Engineer: The target is a DUF385 domain-containing protein, with this sequence: MSLTDRESSISNPSQRGSSLKHSKHQFLYLTTEGWKTKTPHRIEIWYIRHQERFYLISQYRDEGHWVQNIKNHPRVTFEVDSDKYVGLGRVVDADDEPELAKKITELMEAKYQWSDGLIIELRPEPGTEQK

The starting minibinder is: QNMTYDELIDKIVNELVDFFGENGVDLSKAAGDGDLFVILKEIAKQKDGLAIFDEFEKKAHEKYKERPQAVGQMLFMMKKNIKKYKKEYEAANQ

This is the structural model for those sequences.
């Protein structure tokens, strides 16, 4: 239901700042398992959607705890516009997947005017949408 | 903490405009169109625009320290675009 409403979020960079009208950009809310603390860590972060998967960029690259948590425990949960998913996170290696990395960079630049960092893929498991 | 993207970026941009005003740079005309990138272009034209932005960035990170991913992405995007527009402005006015 609400997941299908986000396909147009890439199209309009004009929605910003002071006296801004409505923006169609939403946060993705990612929960990772803290590998040291064993407690959930919830973050809010920009995302794009591509080929039924979700892509994030860590501006802090490997220094972000959430990226380290994913490397240690790839199974994550995440929420986009009230839709809930269980899935697998992974680091996208631009040397191994240069066309994917290029495409994600293009989508991030189009949506957010920004793309600097480490690319993370969230692949939802089939049938876990909308818990 | 549960501010939407729209609420957070609106708040931060309003604070940015206010901070520049406190530093002698009136961005109210640029802000009137509701276009963040017009604001960033105006900042890029200011001699001390990046230095003032750097000070704002420190304050914003302190104020929003419980939301470092979202706020960091927004500030990173703004700064990258200010630098880009500054290069374009300087090239056009040589």
């Amino acid at each position: 239901m609400s997941l299908t409403d986000r396909e147009s979020s890439i199209s309009n960079p004009s929605q910003r700042g002071s006296s801004l009208k409505h923006s169609k950009h939403q946060f993705l809310y990612l929960t990772t398992e803290g590998w040291k603390t064993k407690t959930p860590h919830r973050i809010e972060i920009w995302y794009i959607r591509h080929q039924e998967r979700f892509y994030l960029i860590s501006q802090y690259r490997d220094e972000g705890h959430w990226v380290q948590n994913i490397k240690n425990h790839p199974r994550v949960t995440f929420e986009v516009d009230s839709d809930k998913y269980v899935g697998l996170g992974r680091v996208v290696d631009a040397d191994d997947e240069p066309e994917l990395a290029k495409k994600i960079t293009e989508l991030m630049e189009a949506k957010y005017q920004w793309s600097d960092g480490l690319i993370i893929e969230l692949r939802p498991e089939p049938g876990t949408e909308q818990k | 903490q549960n501010m939407t993207y729209d609420e957070l970026i609106d708040k931060i941009v309003n604070e940015l405009v206010d901070f520049f005003g406190e530093n002698g740079v009136d961005l109210s005309k640029a802000a009137g169109d509701g276009d963040l990138f017009v604001i960033l272009k105006e900042i890029a034209k200011q001699k001390d625009g990046l230095a003032i932005f750097d000070e704002f960035e420190k304050k914003a990170h302190e104020k929003y320290k419980e939301r470092p991913q979202a706020v960091g992405q927004m500030l990173f995007m703004m700064k990258k675009n200010i630098k880009k527009y500054k290069k374009e402005y300087e090239a056009a006015n040589q």

Analyst: Nothing here is measured in an experiment; the structures and all effects on binding are a model's predictions.

Engineer: The first variant is D33T, in the binder's helix 2, where the aspartate has no lasting contact with the target. How does it do?

Analyst: It ranks higher and becomes the working design. T33 only grazes target K21, but the binder shifts and its F76 gains contact with target D116. The benefit may come from that repositioning, since the threonine's own contact explains little.

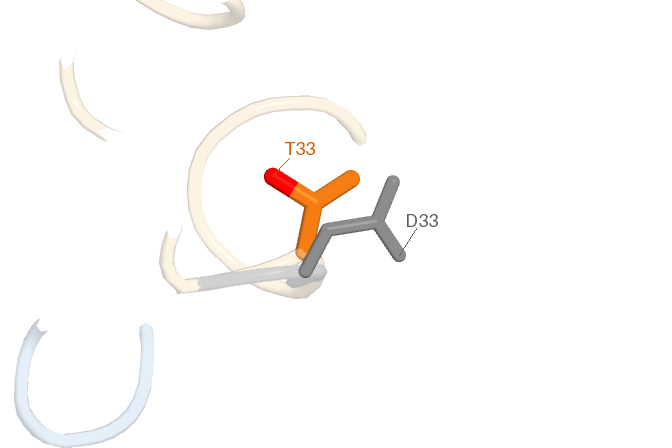
D33T, with the old binder laid onto the new pose and no target residue close enough to draw; close-ups show old side chains in gray, new ones in orange and target residues in blue. Here and below, any dashes link polar atoms that lie close in one sampled model; the text goes by what most predictions agree on, which may be fewer bonds.

Engineer: D26E lengthens an acidic side chain in a binder loop, where it brushes target S9. Does the extra reach matter?

Analyst: The ranking hardly moves, so D26 stays. E26 has no persistent partner, while binder Y5 picks up target Y112. Keeping the same charge at the fringe of the interface probably alters little.

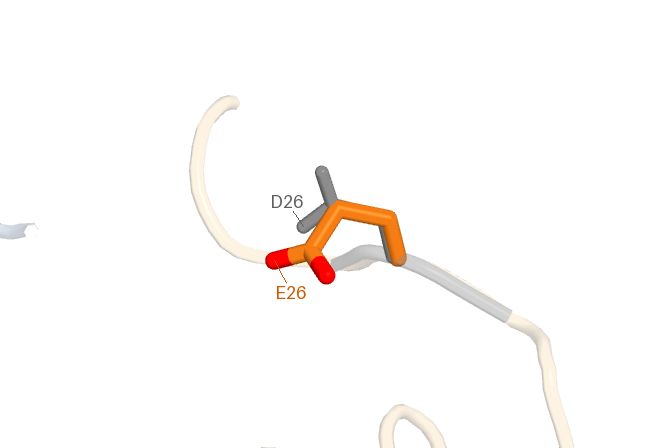
D26E, with the old binder overlaid on the new pose and no target residue near enough to show.

Engineer: What about Y5T together with N81G? Binder Y5 lies against target H22, H25, Q26, F27 and W46, and binder N81 hydrogen-bonds to the backbone of target Q113.

Analyst: The pair ranks lower and is dropped. The model cannot place this binder reliably, so there are no new contacts to read. Threonine lacks tyrosine's broad ring, while glycine removes the hydrogen-bonding amide and tends to loosen a helix. Either change, or both, could be responsible.

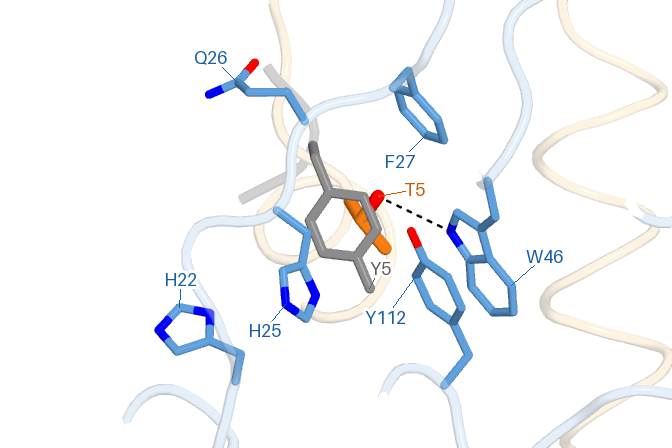
Y5T, shown with target H22, H25, Q26, F27, W46 and Y112.

Engineer: G72Y puts a ring on the binder's helix 5, where the glycine just skims target Q59 and Y60. What happens?

Analyst: It is predicted to weaken binding, and the glycine stays. Y72 still only skims those residues, and binder Q69 loses its hydrogen bond and packing with target W66. The added bulk seems to disturb a neighbor without finding a snug fit itself.

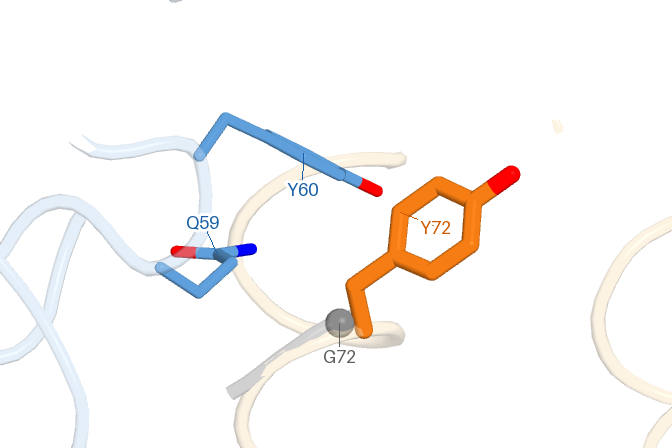
G72Y, beside target Q59 and Y60.

Engineer: In helix 1, binder D6 hydrogen-bonds to target H22. How does D6N fare?

Analyst: It ranks about level with the working design and is not kept. N6 hydrogen-bonds to the backbone of target S23, K24 and H25, and rests against S23 and K24. An amide can donate hydrogen bonds as well as accept them, but these may simply replace equally good bonds to water.

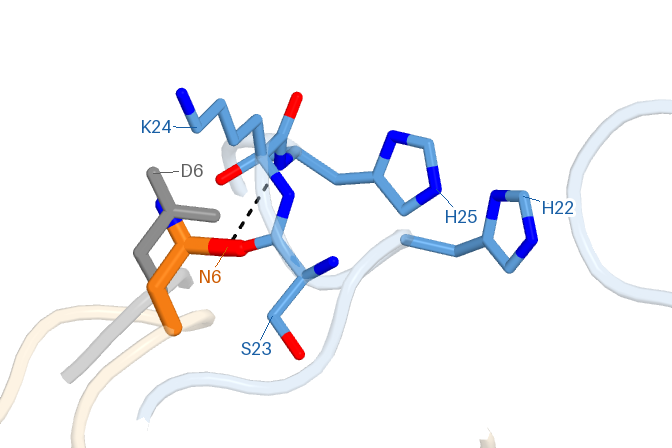
D6N, with target H22, S23, K24 and H25.

Engineer: Further along that binder helix, E22 has no regular partner on the target. What does E22H do?

Analyst: Predicted binding is essentially unchanged, so the glutamate remains. The histidine finds no regular partner either, which probably explains why trading an acid for a mostly neutral ring matters so little.

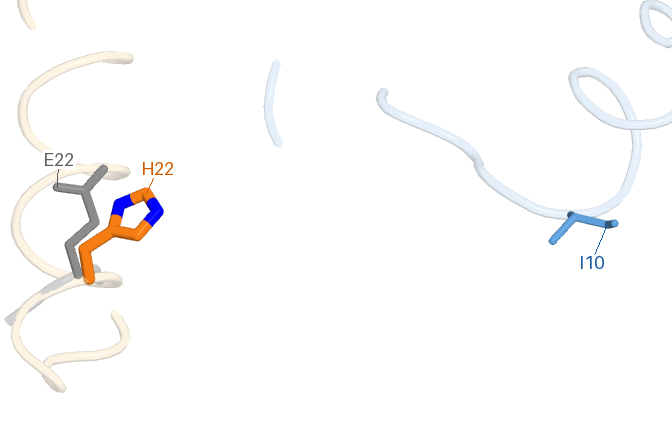
E22H, with target I10.

Engineer: Q69V and A70I come together in helix 5. Binder Q69 leans on target I45 and W66 and hydrogen-bonds to Q59 and W66, while binder A70 sits against target F27 and E44. What is the result?

Analyst: This variant ranks far higher, and both changes enter the working design. V69 nestles against target I43 and I45, and its backbone hydrogen-bonds to target Q59. I70 keeps the alanine's partners and also reaches target I45 and W46. Elsewhere, binder F76 loses target D116. Branched hydrocarbon side chains plausibly suit the isoleucines of this target strand, shielding nonpolar surface from water. Neither change appears alone, so the credit belongs to the pair.

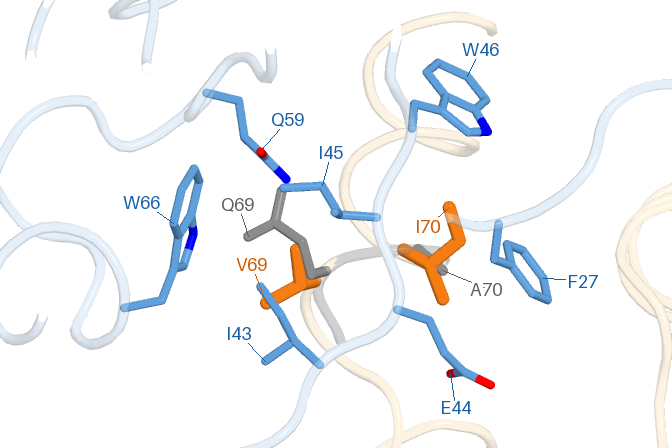
Q69V and A70I, among target F27, I43, E44, I45, W46, Q59 and W66.

Engineer: And A31V with K80L? Binder A31 has a glancing contact with target S18, and binder K80 forms a salt bridge with target E109.

Analyst: By the model, that variant is less likely to bind, and neither change is kept. V31 has no stable contact, and L80 only brushes target W114 and D116. Losing the charge pair for so little packing is a likely cause, though the valine, a poorer helix former than alanine, may contribute.

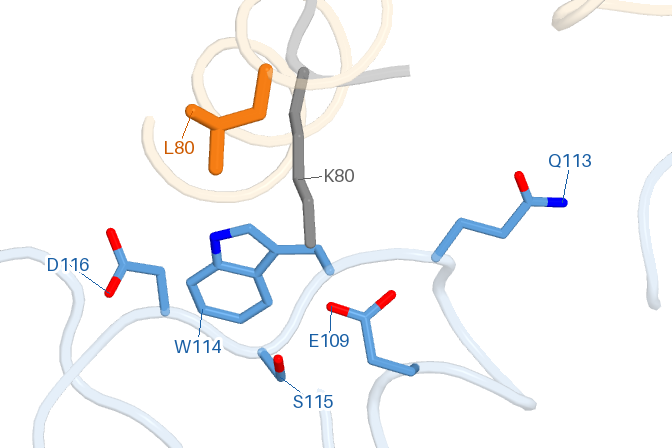
K80L, with target E109, Q113, W114, S115 and D116.

Engineer: Binder M74, in helix 5, rests on target W46. How does M74R compare?

Analyst: It ranks far worse and is set aside. The model gives no dependable arrangement for the complex. Arginine can stack on tryptophan, but here its long, charged side chain probably fits poorly in a space suited to nonpolar methionine.

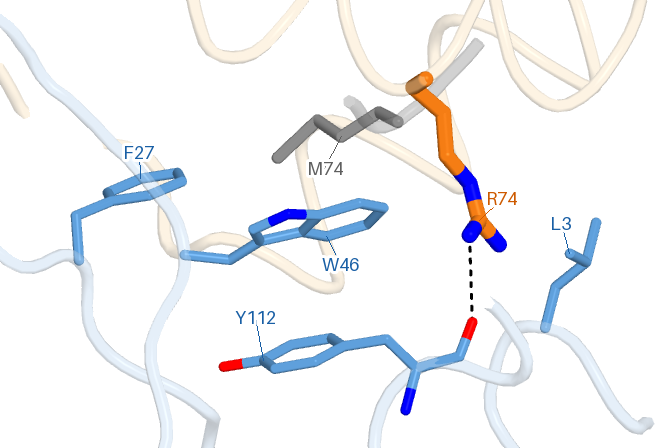
M74R, with target L3, F27, W46 and Y112.

Engineer: F37M replaces a ring in the binder's helix 3 that lies against target Q113. What follows?

Analyst: There is no real difference in rank, and F37 stays. M37 lies against the same glutamine, suggesting that a flexible nonpolar chain serves this contact about as well as a ring.

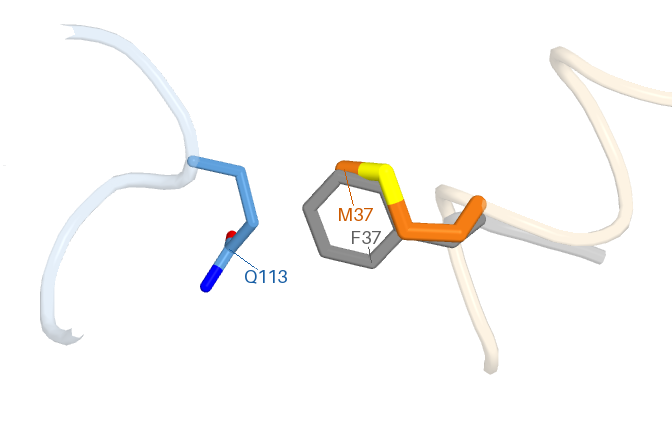
F37M, next to target Q113.

Engineer: Back in helix 5, binder M77 contacts target W46 and W114. What about M77W?

Analyst: It is predicted to weaken binding greatly, so the methionine is retained. W77 still meets both tryptophans, adds target L20 and hydrogen-bonds to the backbone of target Q113. However, the binder moves. Its Y5 and D6 gain contacts with target L20 and K21 respectively, while its V13 loses target L20, its G34 loses a backbone hydrogen bond to target K21, and its Q73 loses target I45. The rigid ring probably pushes the binder out of a better overall fit.

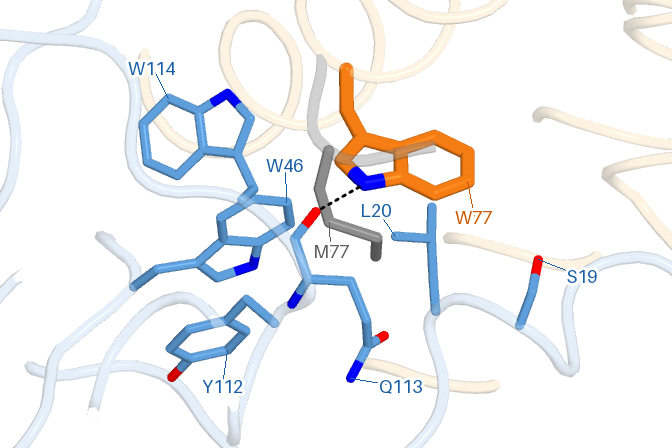
M77W, with target S19, L20, W46, Y112, Q113 and W114.

Engineer: F76Y adds a hydroxyl to a binder ring that sits against target Q59 and W114. Does the ranking move?

Analyst: Not appreciably, and the change is not adopted. Y76 holds both contacts and reaches target D116, while binder Y5 gains target Y112. Whatever the hydroxyl adds may be offset by the cost of drawing it away from water.

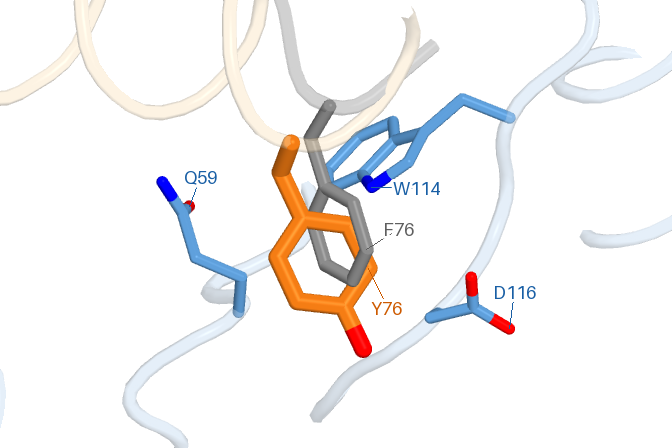
F76Y, with target Q59, W114 and D116.

Engineer: In the working design, binder D6 now only grazes target S23. How does D6L do?

Analyst: It ranks lower and is discarded. L6 makes faint contact with target G17, and the binder settles differently. Its F37 gains target L20, its V13 loses that residue, and its G34 loses the backbone hydrogen bond to target K21. Since neutral asparagine is tolerated, leucine's greasy bulk is a likelier cause than the missing charge.

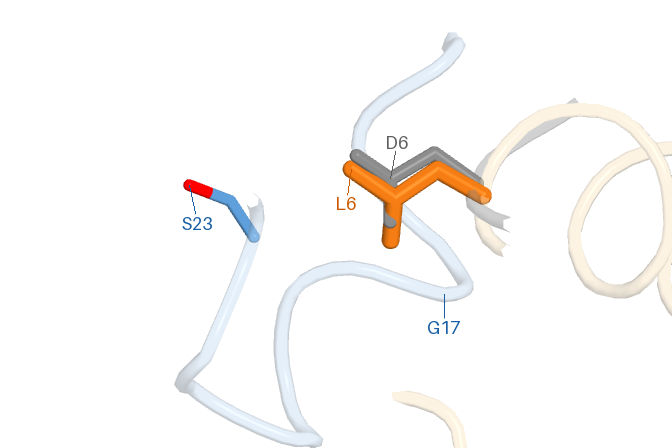
D6L, with the old binder superimposed on the new pose and target G17 and S23 drawn.

Engineer: M74E puts an acid where the binder's methionine meets target W46. What is the prediction?

Analyst: Binding is predicted to weaken, so M74 stays. E74 still touches the tryptophan, but the pose changes and binder F76 picks up target Y60. With both a positive and a negative replacement ranking worse, this spot appears to prefer an uncharged, nonpolar side chain.

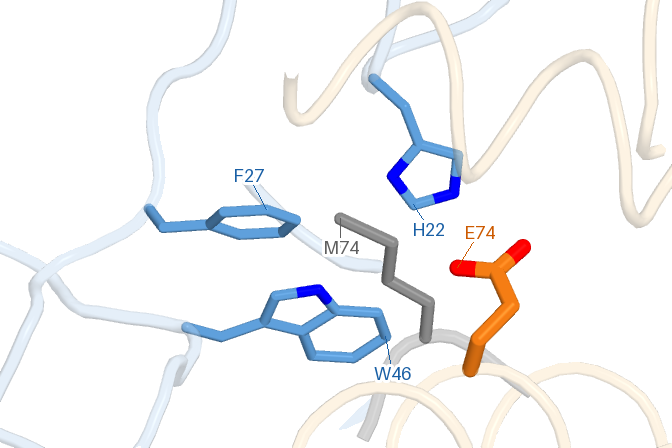
M74E, with target H22, F27 and W46.

Engineer: Binder I9, in helix 1, presses against target L20. What does I9F bring?

Analyst: The variant is more likely to bind, by the model, and becomes the working design. F9 itself has no consistent target contact. The binder repositions, and its K80 gains a hydrogen bond to the backbone of target Q113, while its Y5, I70 and Q73 lose contact with target H25, F27 and I45 respectively. These contacts don't readily explain the gain, though the ring might alter how the binder's own helices fit together.

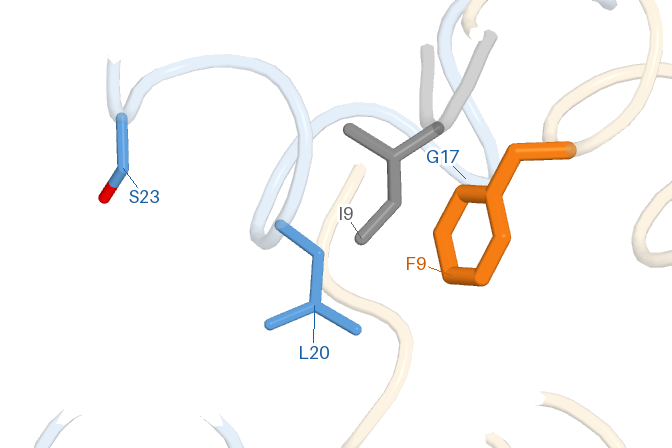
I9F, with target G17, L20 and S23.

Engineer: In the same helix, binder V17 makes no sustained contact with the target. How about V17E?

Analyst: That ranks worse, and the valine is kept. E17 has no sustained contact either, but the binder moves, and its K80 trades the hydrogen bond to target Q113 for a salt bridge with target D116. The cause is unclear; a charge here may unsettle the binder's own packing.

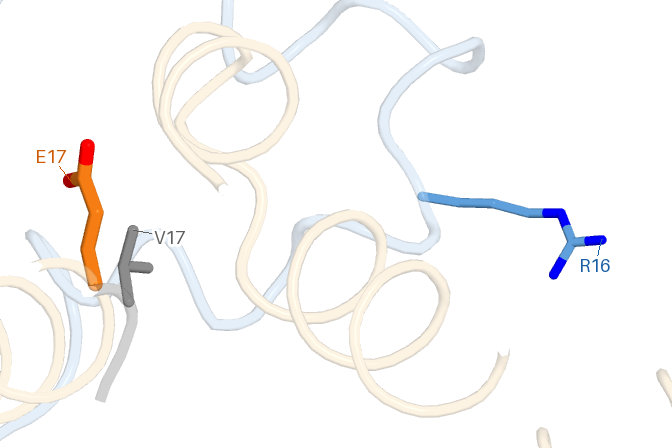
V17E, with target R16.

Engineer: Binder D6 now has no firm contact with the target. What comes of D6A?

Analyst: The two designs rank about equally, so D6 remains. A6 lightly touches target K21, and in an altered pose binder V69 and K80 lose their hydrogen bonds to target Q59 and Q113 respectively. The acid seems dispensable, with alanine and asparagine both tolerated, although leucine is not.

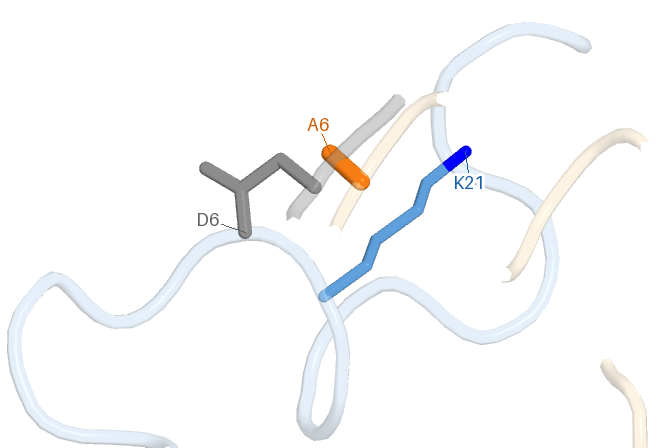
D6A, with target K21.

Engineer: F76A cuts the binder ring lying against target Q59 and W114 down to a methyl group. Where does that rank?

Analyst: Higher, and the change joins the working design. A76 still contacts target W114. As the binder shifts, target Q59 loses its hydrogen bond to the backbone of binder V69 and gains one to the backbone of binder Q73. Given that tyrosine makes little difference, a small side chain may let helix 5 seat more comfortably than either ring does.

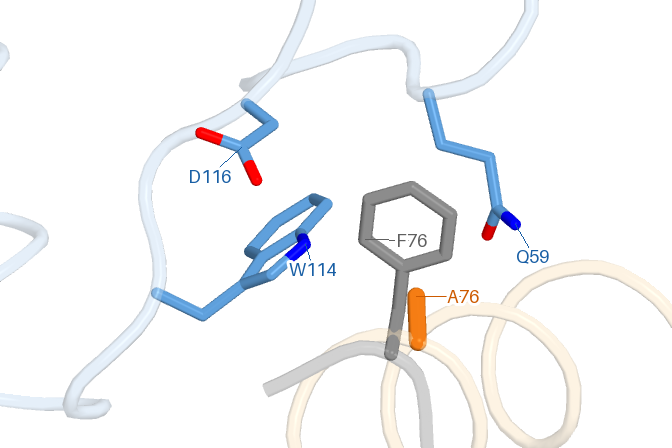
F76A, with target Q59, W114 and D116.

Engineer: Which design ranks best overall?

Analyst: The one carrying I9F, D33T, Q69V, A70I and F76A. It ranks far above the start, and the model is confident in its interface. Its sequence is: QNMTYDELFDKIVNELVDFFGENGVDLSKAAGTGDLFVILKEIAKQKDGLAIFDEFEKKAHEKYKERPVIVGQMLAMMKKNIKKYKKEYEAANQ

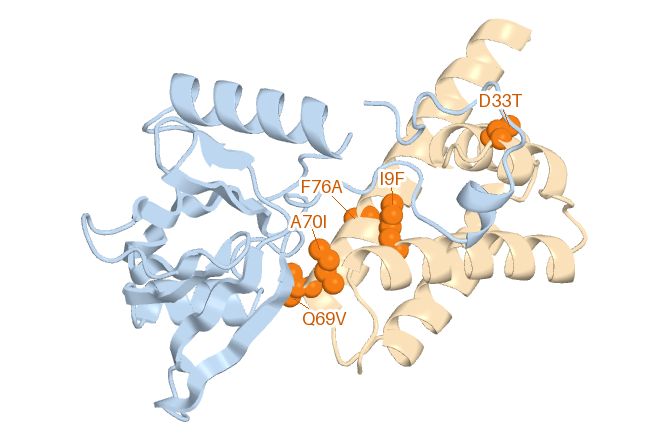
The whole final complex, with the target in pale blue, the binder in pale orange and side chains that differ from the start as orange spheres.

Engineer: So what does this target want from a binder?

Analyst: The predictions favor a helix that lays nonpolar side chains across target I43, I45, W46 and W114. On the binder, that means branched V69 and I70 together on the strand, flexible M74 and M77 against the tryptophans, and small residues at 72 and 76.

Polar contacts surround that patch. Binder Q73 hydrogen-bonds to the backbone of target W46 and I57, binder N81 to that of target Q113, and binder R67 and K80 pair with target E44 and E109 respectively. From helix 1, binder Y5 meets target Q26, F27 and W46. None of these binder residues is changed alone, so their individual worth is uncertain. Binder position 37 accepts phenylalanine or methionine, while F9 and T33 seem to help indirectly.

The predictions disfavor charge at binder position 74, large rings at 72 or 77, leucine at 6 and glutamate at 17, along with the pairs Y5T with N81G and A31V with K80L. Extra contacts alone do not ensure a higher rank, and the favored side chains appear to be those that let the whole helix fit.